Mutating a minibinder against a YciI family protein

The target is a YciI family protein from Corynebacterium massiliense.

Target sequence: MTYFVVSYSYRADNPRLDALLSQHDAYVRELASAGHIVAAGPLTDSAGGTLIIVKLPADTSAADTPAGVLELLADDPLIKAGVVTQRCVRRWEPAQL

Starting binder sequence: MVLISKKEFRKLILRLAEAYPGAEVTLNANSLQIKVGEDPAFLLEFKFENEDEVFVVPKKGPNGKDKKAFEEFIEKVKEAIEELRQ

A model of the two together, with the target as the first chain:
């Protein structure tokens, strides 16, 4: 498995943000049930946003790259509604604890 | 500077993110940033001219230092656009 940390920033002034976050939560739960999301949740500091931990099958195809993450999350209601001002995708190696 | 369709633009973003599998990738309203290791980021700046057309411009990120690597990035952008138009 190849892991990625994804962060979203959004416009805090969107009046629909709470409703869109609820739709986003449903989207993320579906991907987690499919085995693609390890964890997700809001960033609760003053900057806000959301953090999503993605896992993809490790292979030599485009699927286990930042491109695969962008495709996996392309239908996220937050992204489709245009409230996400920035997405950052970083490859990550979980430590065994 | 190149004008491309919205469909080509979406595929270009994915092709560039695929070309740098170990990079930190940041996408916002006017740029795709690709940062490889400790080196400066490469940028694909973009601006929608209308609903269907997008200007794209490859640029060095802040503190751009490696002329050869940036020339390779420009080549990847040009090659990807050429392939998407076939």
């Amino acid at each position: 498995m190849t892991y990625f940390v994804v962060s979203y920033s959004y416009r805090a002034d969107n009046p629909r943000l709470d409703a869109l976050l609820s739709q986003h939560d449903a989207y993320v739960r579906e991907l987690a049930s499919a085995g693609h999301i390890v964890a997700a949740g809001p960033l609760t500091d003053s900057a806000g946003g959301t953090l999503i931990i993605v896992k993809l099958p490790a292979d030599t195809s485009a699927a286990d790259t930042p491109a695969g993450v962008l495709e996996l999350l392309a239908d996220d209601p937050l992204i489709k509604a245009g409230v996400v001002t920035q997405r950052c995708v970083r490859r990550w190696e979980p430590a065994q604890l | 500077m190149v004008l491309i369709s919205k469909k080509e633009f979406r595929k270009l973003i994915l092709r560039l993110a695929e070309a740098y599998p170990g990079a930190e990738v940041t996408l916002n309203a006017n740029s795709l940033q690709i940062k490889v290791g400790e080196d400066p980021a490469f940028l694909l700046e973009f601006k929608f001219e209308n609903e269907d057309e997008v200007f794209v411009v490859p640029k060095k990120g802040p503190n751009g230092k490696d002329k050869k690597a940036f020339e390779e990035f420009i080549e990847k952008v040009k090659e990807a656009i050429e392939e998407l138009r076939q």

All structures and effects on binding described here are a model's predictions, presumably reasonable guesses, and none has been measured.

Trial 1 makes the mutation G22K in a binder loop, and the model finds the result more likely to bind. Glycine has no side chain and makes no steady contact, whereas lysine lies against the target's R91. Both are positively charged, so the gain probably comes from contact along their long side chains or from a less flexible loop. G22K enters the running best.

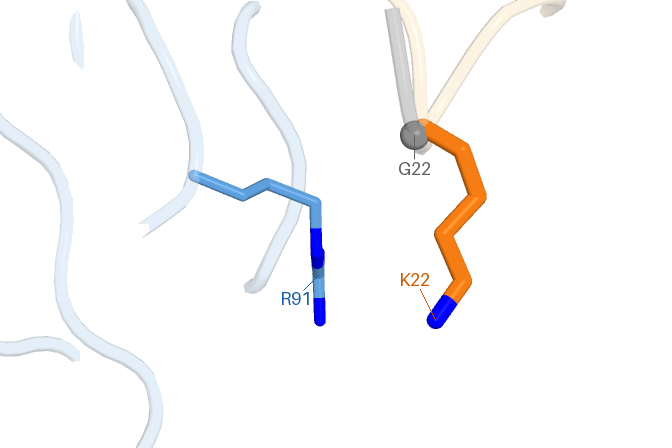
G22K beside the target's R91, with the old residue in gray, the new one in orange and the target in blue. Here and below, any dashes link polar atoms that lie close in one sampled model; a bond that most other predictions lack is treated as absent in the text.

Trial 2 tries L14I/A23V/V25I/N28Q, which is less likely to bind, by the model. The binder shifts on the target. In its first helix, L14 touched the target's A67, L70 and E71, but I14 keeps only E71. Binder strand position 25 moves its backbone hydrogen bond from the target's V89 to R87, while V23 takes over V89 and Q28 loses Q86. The strand appears to have slipped out of register, and the mutations are dropped.

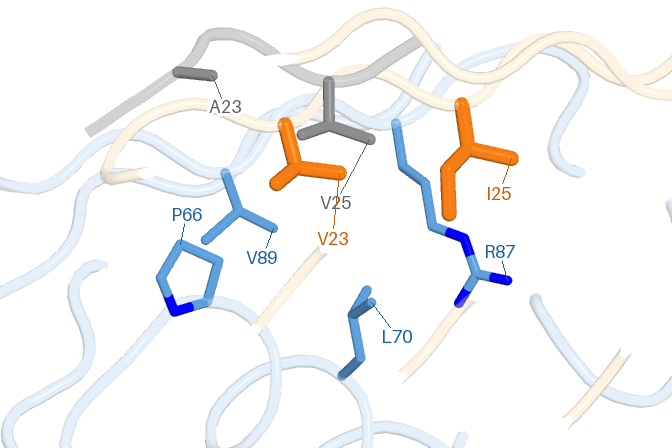
V25I and A23V near the target's P66, L70, R87 and V89, with the old binder laid onto the new pose.

Trial 3 puts I13T/L14I/E18P into the binder's first helix. The predicted chance of binding falls sharply, and the model cannot place the binder reliably. I13 and E18 had only grazed the target, but L14 sat firmly against its helix. Proline lacks the backbone NH that a helix needs, and threonine is a poor helix former, so a distorted helix is a plausible cause.

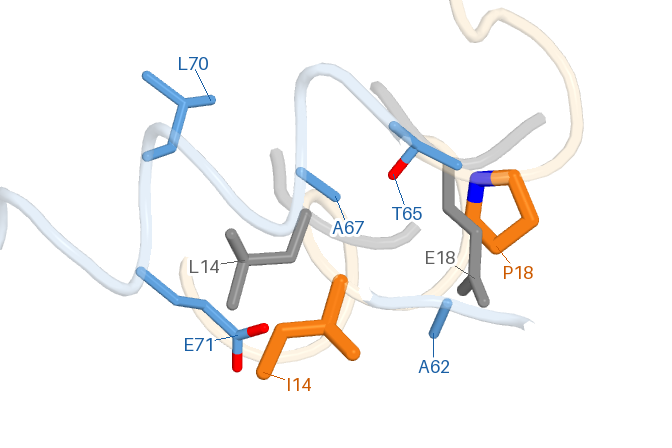
L14I and E18P near the target's A62, A67, L70 and E71, with the variant laid onto the earlier pose.

Trial 4 tests N28Q alone, and the model rates it far less likely to bind. The binder's N28, just past the contacting strand, rested against the target's Q86, and with glutamine no dependable binding arrangement emerges. The amide is the same, only one carbon farther out. Since Q28 also lost this contact in trial 2, asparagine's shorter reach or its ease in turns may matter here.

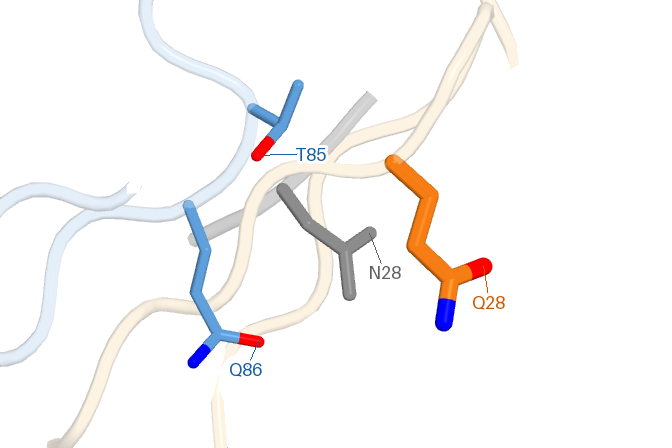
N28Q near the target's T85 and Q86, with the variant laid onto the earlier pose.

With A17M/K22Q/V25A/L27I, trial 5 is much less likely to bind in the prediction. The binder's position becomes uncertain, so only the old contacts offer clues. Its small A17 fitted against the target's P66 and A67, where methionine may be too large. V25 also touched P66, and alanine offers less surface and favors strands less. No single mutation can be blamed.

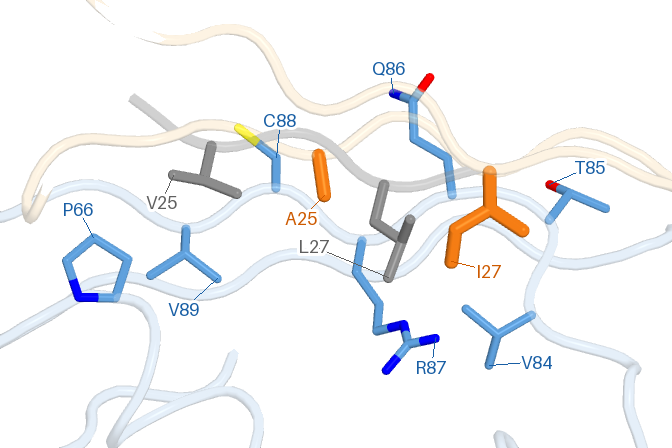
L27I and V25A near the target's P66 and strand residues V84 to V89, with the variant laid onto the earlier pose.

Trial 6 combines L27I/F48E/E49A/E75K and comes out more likely to bind, by the model. The binder's I27 keeps leucine's backbone hydrogen bond to the target's R87 and adds close contact with L70 and R87. Isoleucine branches near the backbone, which suits a strand. The other mutated positions have no steady target contact, so I27 is the visible explanation, though it is not tested alone. All four mutations join the running best.

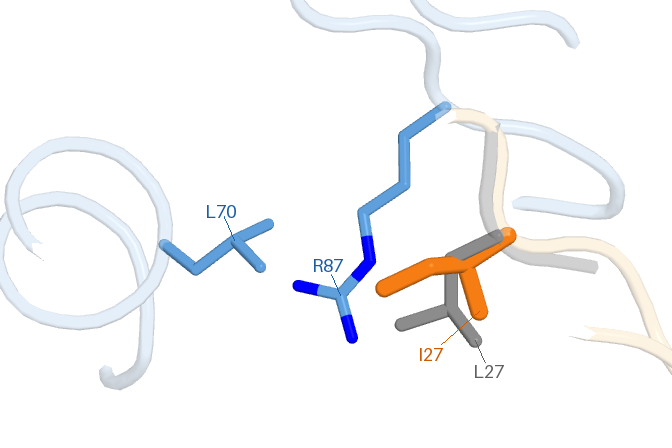
L27I beside the target's L70 and R87.

Trial 7 introduces A17S/E18L/I27V/A29K, and binding becomes far less likely according to the model. The binder's V27 keeps isoleucine's contacts, L18 still meets the target's A62, and K29 only brushes T85. S17 gives up alanine's fit against the target's P66 and A67 for contact with T65 and a hydrogen bond to the A67 backbone. The binder's L14 also loses E71. A new hydrogen bond may be poor compensation for disturbed nonpolar contacts.

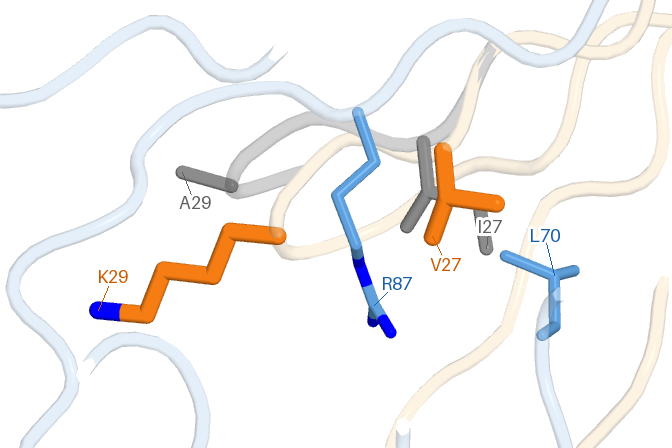
I27V and A29K, with the target's L70 and R87.

Trial 8 reverses a charge in the binder's first helix with R10D, leaving the predicted likelihood of binding about the same. Neither side chain steadily touches the target. Elsewhere, the binder's N28 trades close contact with the target's Q86 for a hydrogen bond to it. The running best stays as it is.

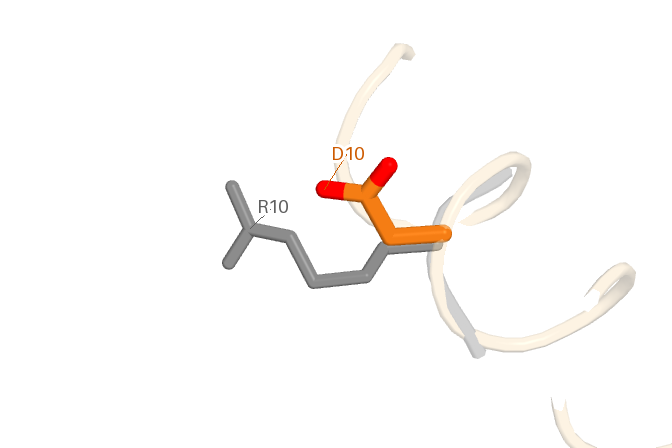
R10D, with no target residue close enough to be drawn.

Trial 9 makes S5T/F9L/E18A, which the model finds about as likely to bind as the running best. Binder positions 5 and 9 have no steady target contact before or after. Trimming E18 to alanine reduces its contact with the target's A62 to a light touch, suggesting that this glutamate contributes little. The mutations are not kept.

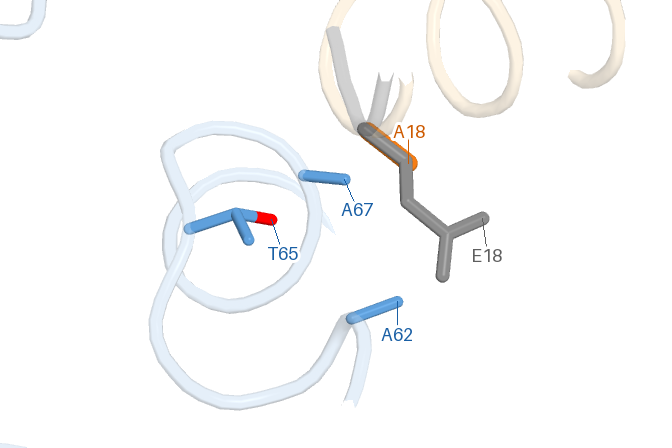
E18A near the target's A62, T65 and A67.

In trial 10, A17S/A23L/I27L makes binding much less likely, by the model. The binder's S17 still meets the target's P66 and A67, and L23 grazes the target as alanine did. Restoring leucine at 27 keeps the backbone hydrogen bond but gives up close contact with the target's L70 and R87. That loss and a polar hydroxyl at 17 may both count, though the contact changes are modest for so large a drop.

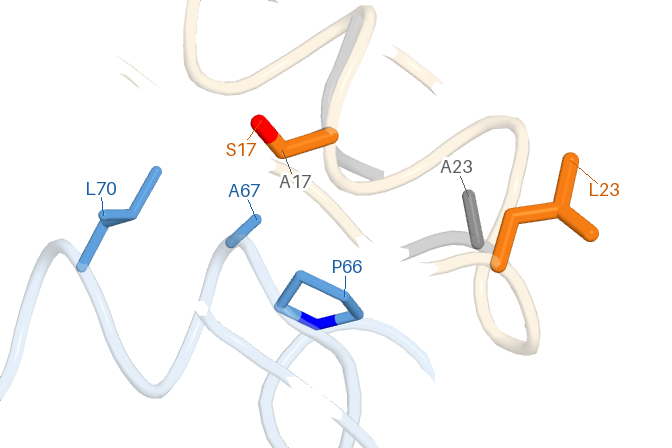
A17S and A23L near the target's P66, A67 and L70.

Trial 11 tries I13V/E18Q/A23Q/E24P, and the model judges it far less likely to bind. Contacts at binder positions 13, 18 and 23 hardly change. The binder's E24 lay against the target's C88 and formed a salt bridge with R90, whereas proline keeps only an uncharged contact with R90. Proline also fits strands poorly, making E24P the leading suspect.

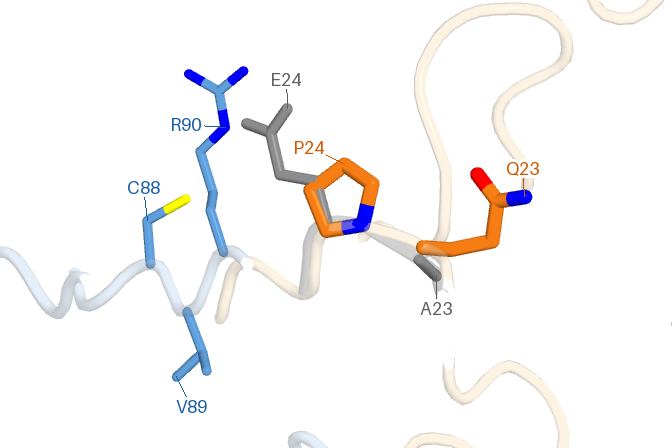
E24P and A23Q beside the target's C88, V89 and R90.

Trial 12 brings R10D/V36L/V57G, a combination more likely to bind in the model's view. None of these binder positions steadily touches the target, before or after, so the contacts do not explain the gain. R10D alone was neutral, which points to V36L, V57G or the combination, perhaps acting through the binder's own fold. All three are carried forward.

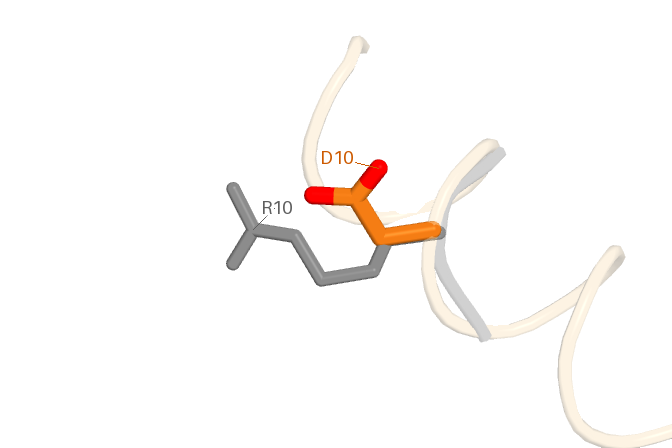
R10D, with no target residue near enough to show.

Trial 13 applies D10R/P21G/K22G, and the predicted likelihood of binding drops. In the binder's loop, P21 touched the target's T65 and hydrogen bonded through its backbone to R91, while K22 lay along R91. The glycines only skim these residues and probably loosen the loop. Position 10 remains out of contact. As in trial 1, lysine at 22 seems worth having despite the nearby like charge.

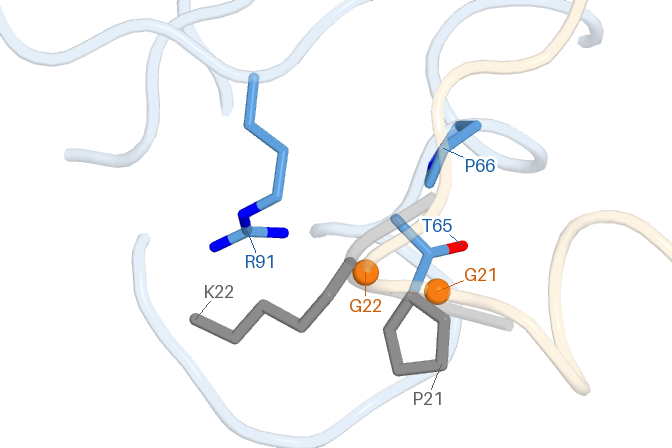
P21G and K22G near the target's T65, P66 and R91.

Trial 14 tests L14N/V25Q/I27L. By the model, this design is far less likely to bind, and it finds no reliable place on the target. The binder's L14, V25 and I27 had together covered the target's P66, A67 and L70. Putting polar amides at 14 and 25 probably spoils the match to this nonpolar patch, and leucine at 27 has already shown less contact than isoleucine.

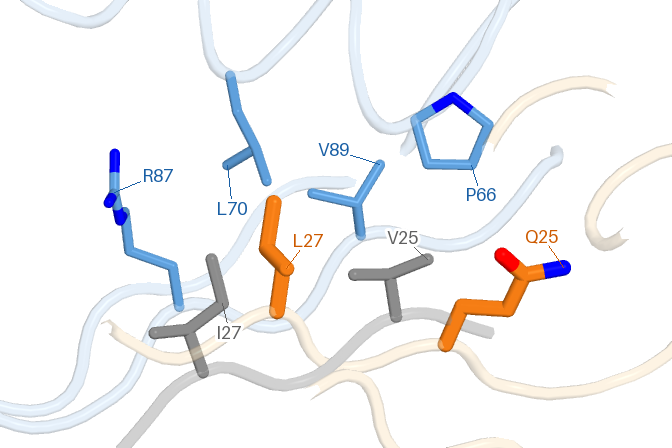
V25Q and I27L near the target's P66, L70, R87 and V89, with the variant laid onto the earlier pose.

For trial 15 the mutations are L14F/A17G/I27V, and the model puts the chance of binding much lower. The binder's F14 touches the target's A67 but loses L70 and E71, so the larger side chain covers less. G17 only grazes P66 and A67, and the binder's P21 loses its hold on T65 and R91. V27 retains isoleucine's contacts, which suggests that the trouble lies mainly in the helix.

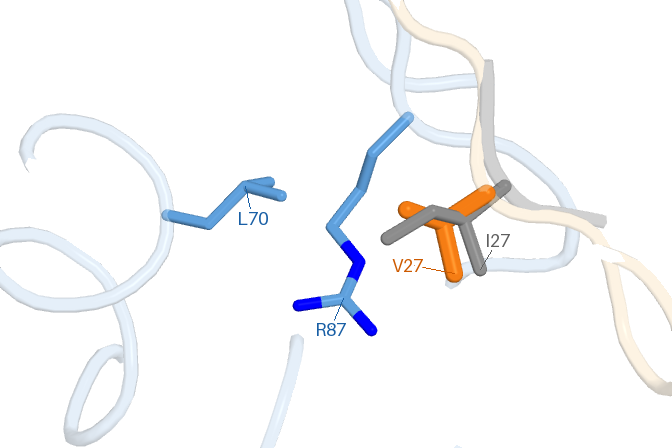
I27V beside the target's L70 and R87.

Trial 16 makes L14I/K22F/E24Y, which is less likely to bind, by the model. The binder's F22 still lies against the target's R91, now without charge repulsion. Y24 keeps contact with C88 and R90 but cannot form the salt bridge. I14 loses the target's A67, and the binder's A17 loses P66. The aromatic rings apparently do not make up for these losses, and the mutations are dropped.

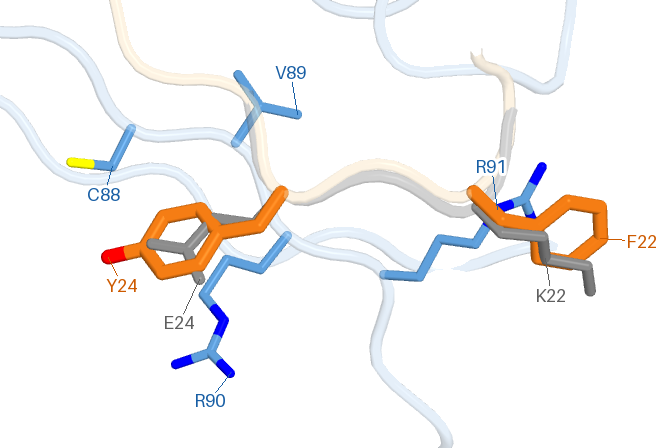
E24Y and K22F beside the target's C88, V89, R90 and R91.

The best design overall is the one from trial 12, carrying R10D/G22K/L27I/V36L/F48E/E49A/V57G/E75K. By the model, it is far more likely to bind than the starting design, and its interface is predicted with confidence.

Final binder sequence: MVLISKKEFDKLILRLAEAYPKAEVTINANSLQIKLGEDPAFLLEFKEANEDEVFVGPKKGPNGKDKKAFEEFIKKVKEAIEELRQ

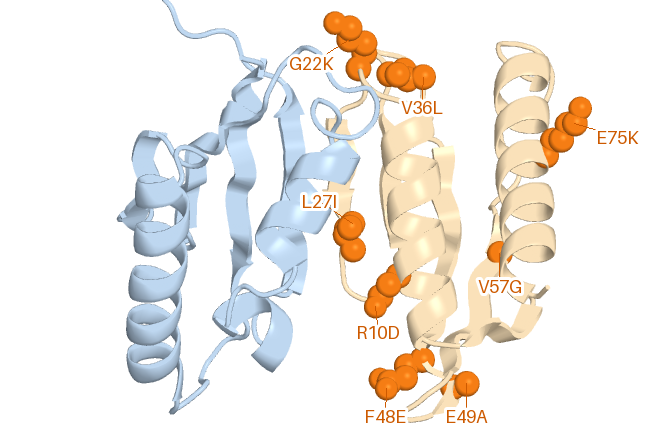
The final complex, with the target in pale blue, the binder in pale orange and the side chains that differ from the start as orange spheres.

The predictions favor a binder that pairs a strand with the target's strand and lays a helix against the target's P66, A67, L70 and E71. On the binder's strand, V25 and I27 make backbone hydrogen bonds to the target's V89 and R87, and their branched, nonpolar side chains meet P66 and L70. An acidic residue at binder position 24 suits the target's R90, while T26 and the short amide of N28 rest against Q86. In the binder's helix, leucine is preferred at 14 and alanine at 17, while 18 tolerates trimming. The binder's loop does best with proline at 21 and a long side chain such as lysine at 22, next to the target's T65 and R91.

The predictions disfavor glutamine at binder position 28, proline within the contacting helix or strand, paired glycines at 21 and 22, polar residues against the nonpolar patch, and changes of size or shape at 14, 17 and 25. Apart from G22K and N28Q, these preferences are inferred from mutations made in groups, so they are firmer for the interface as a whole than for any one position.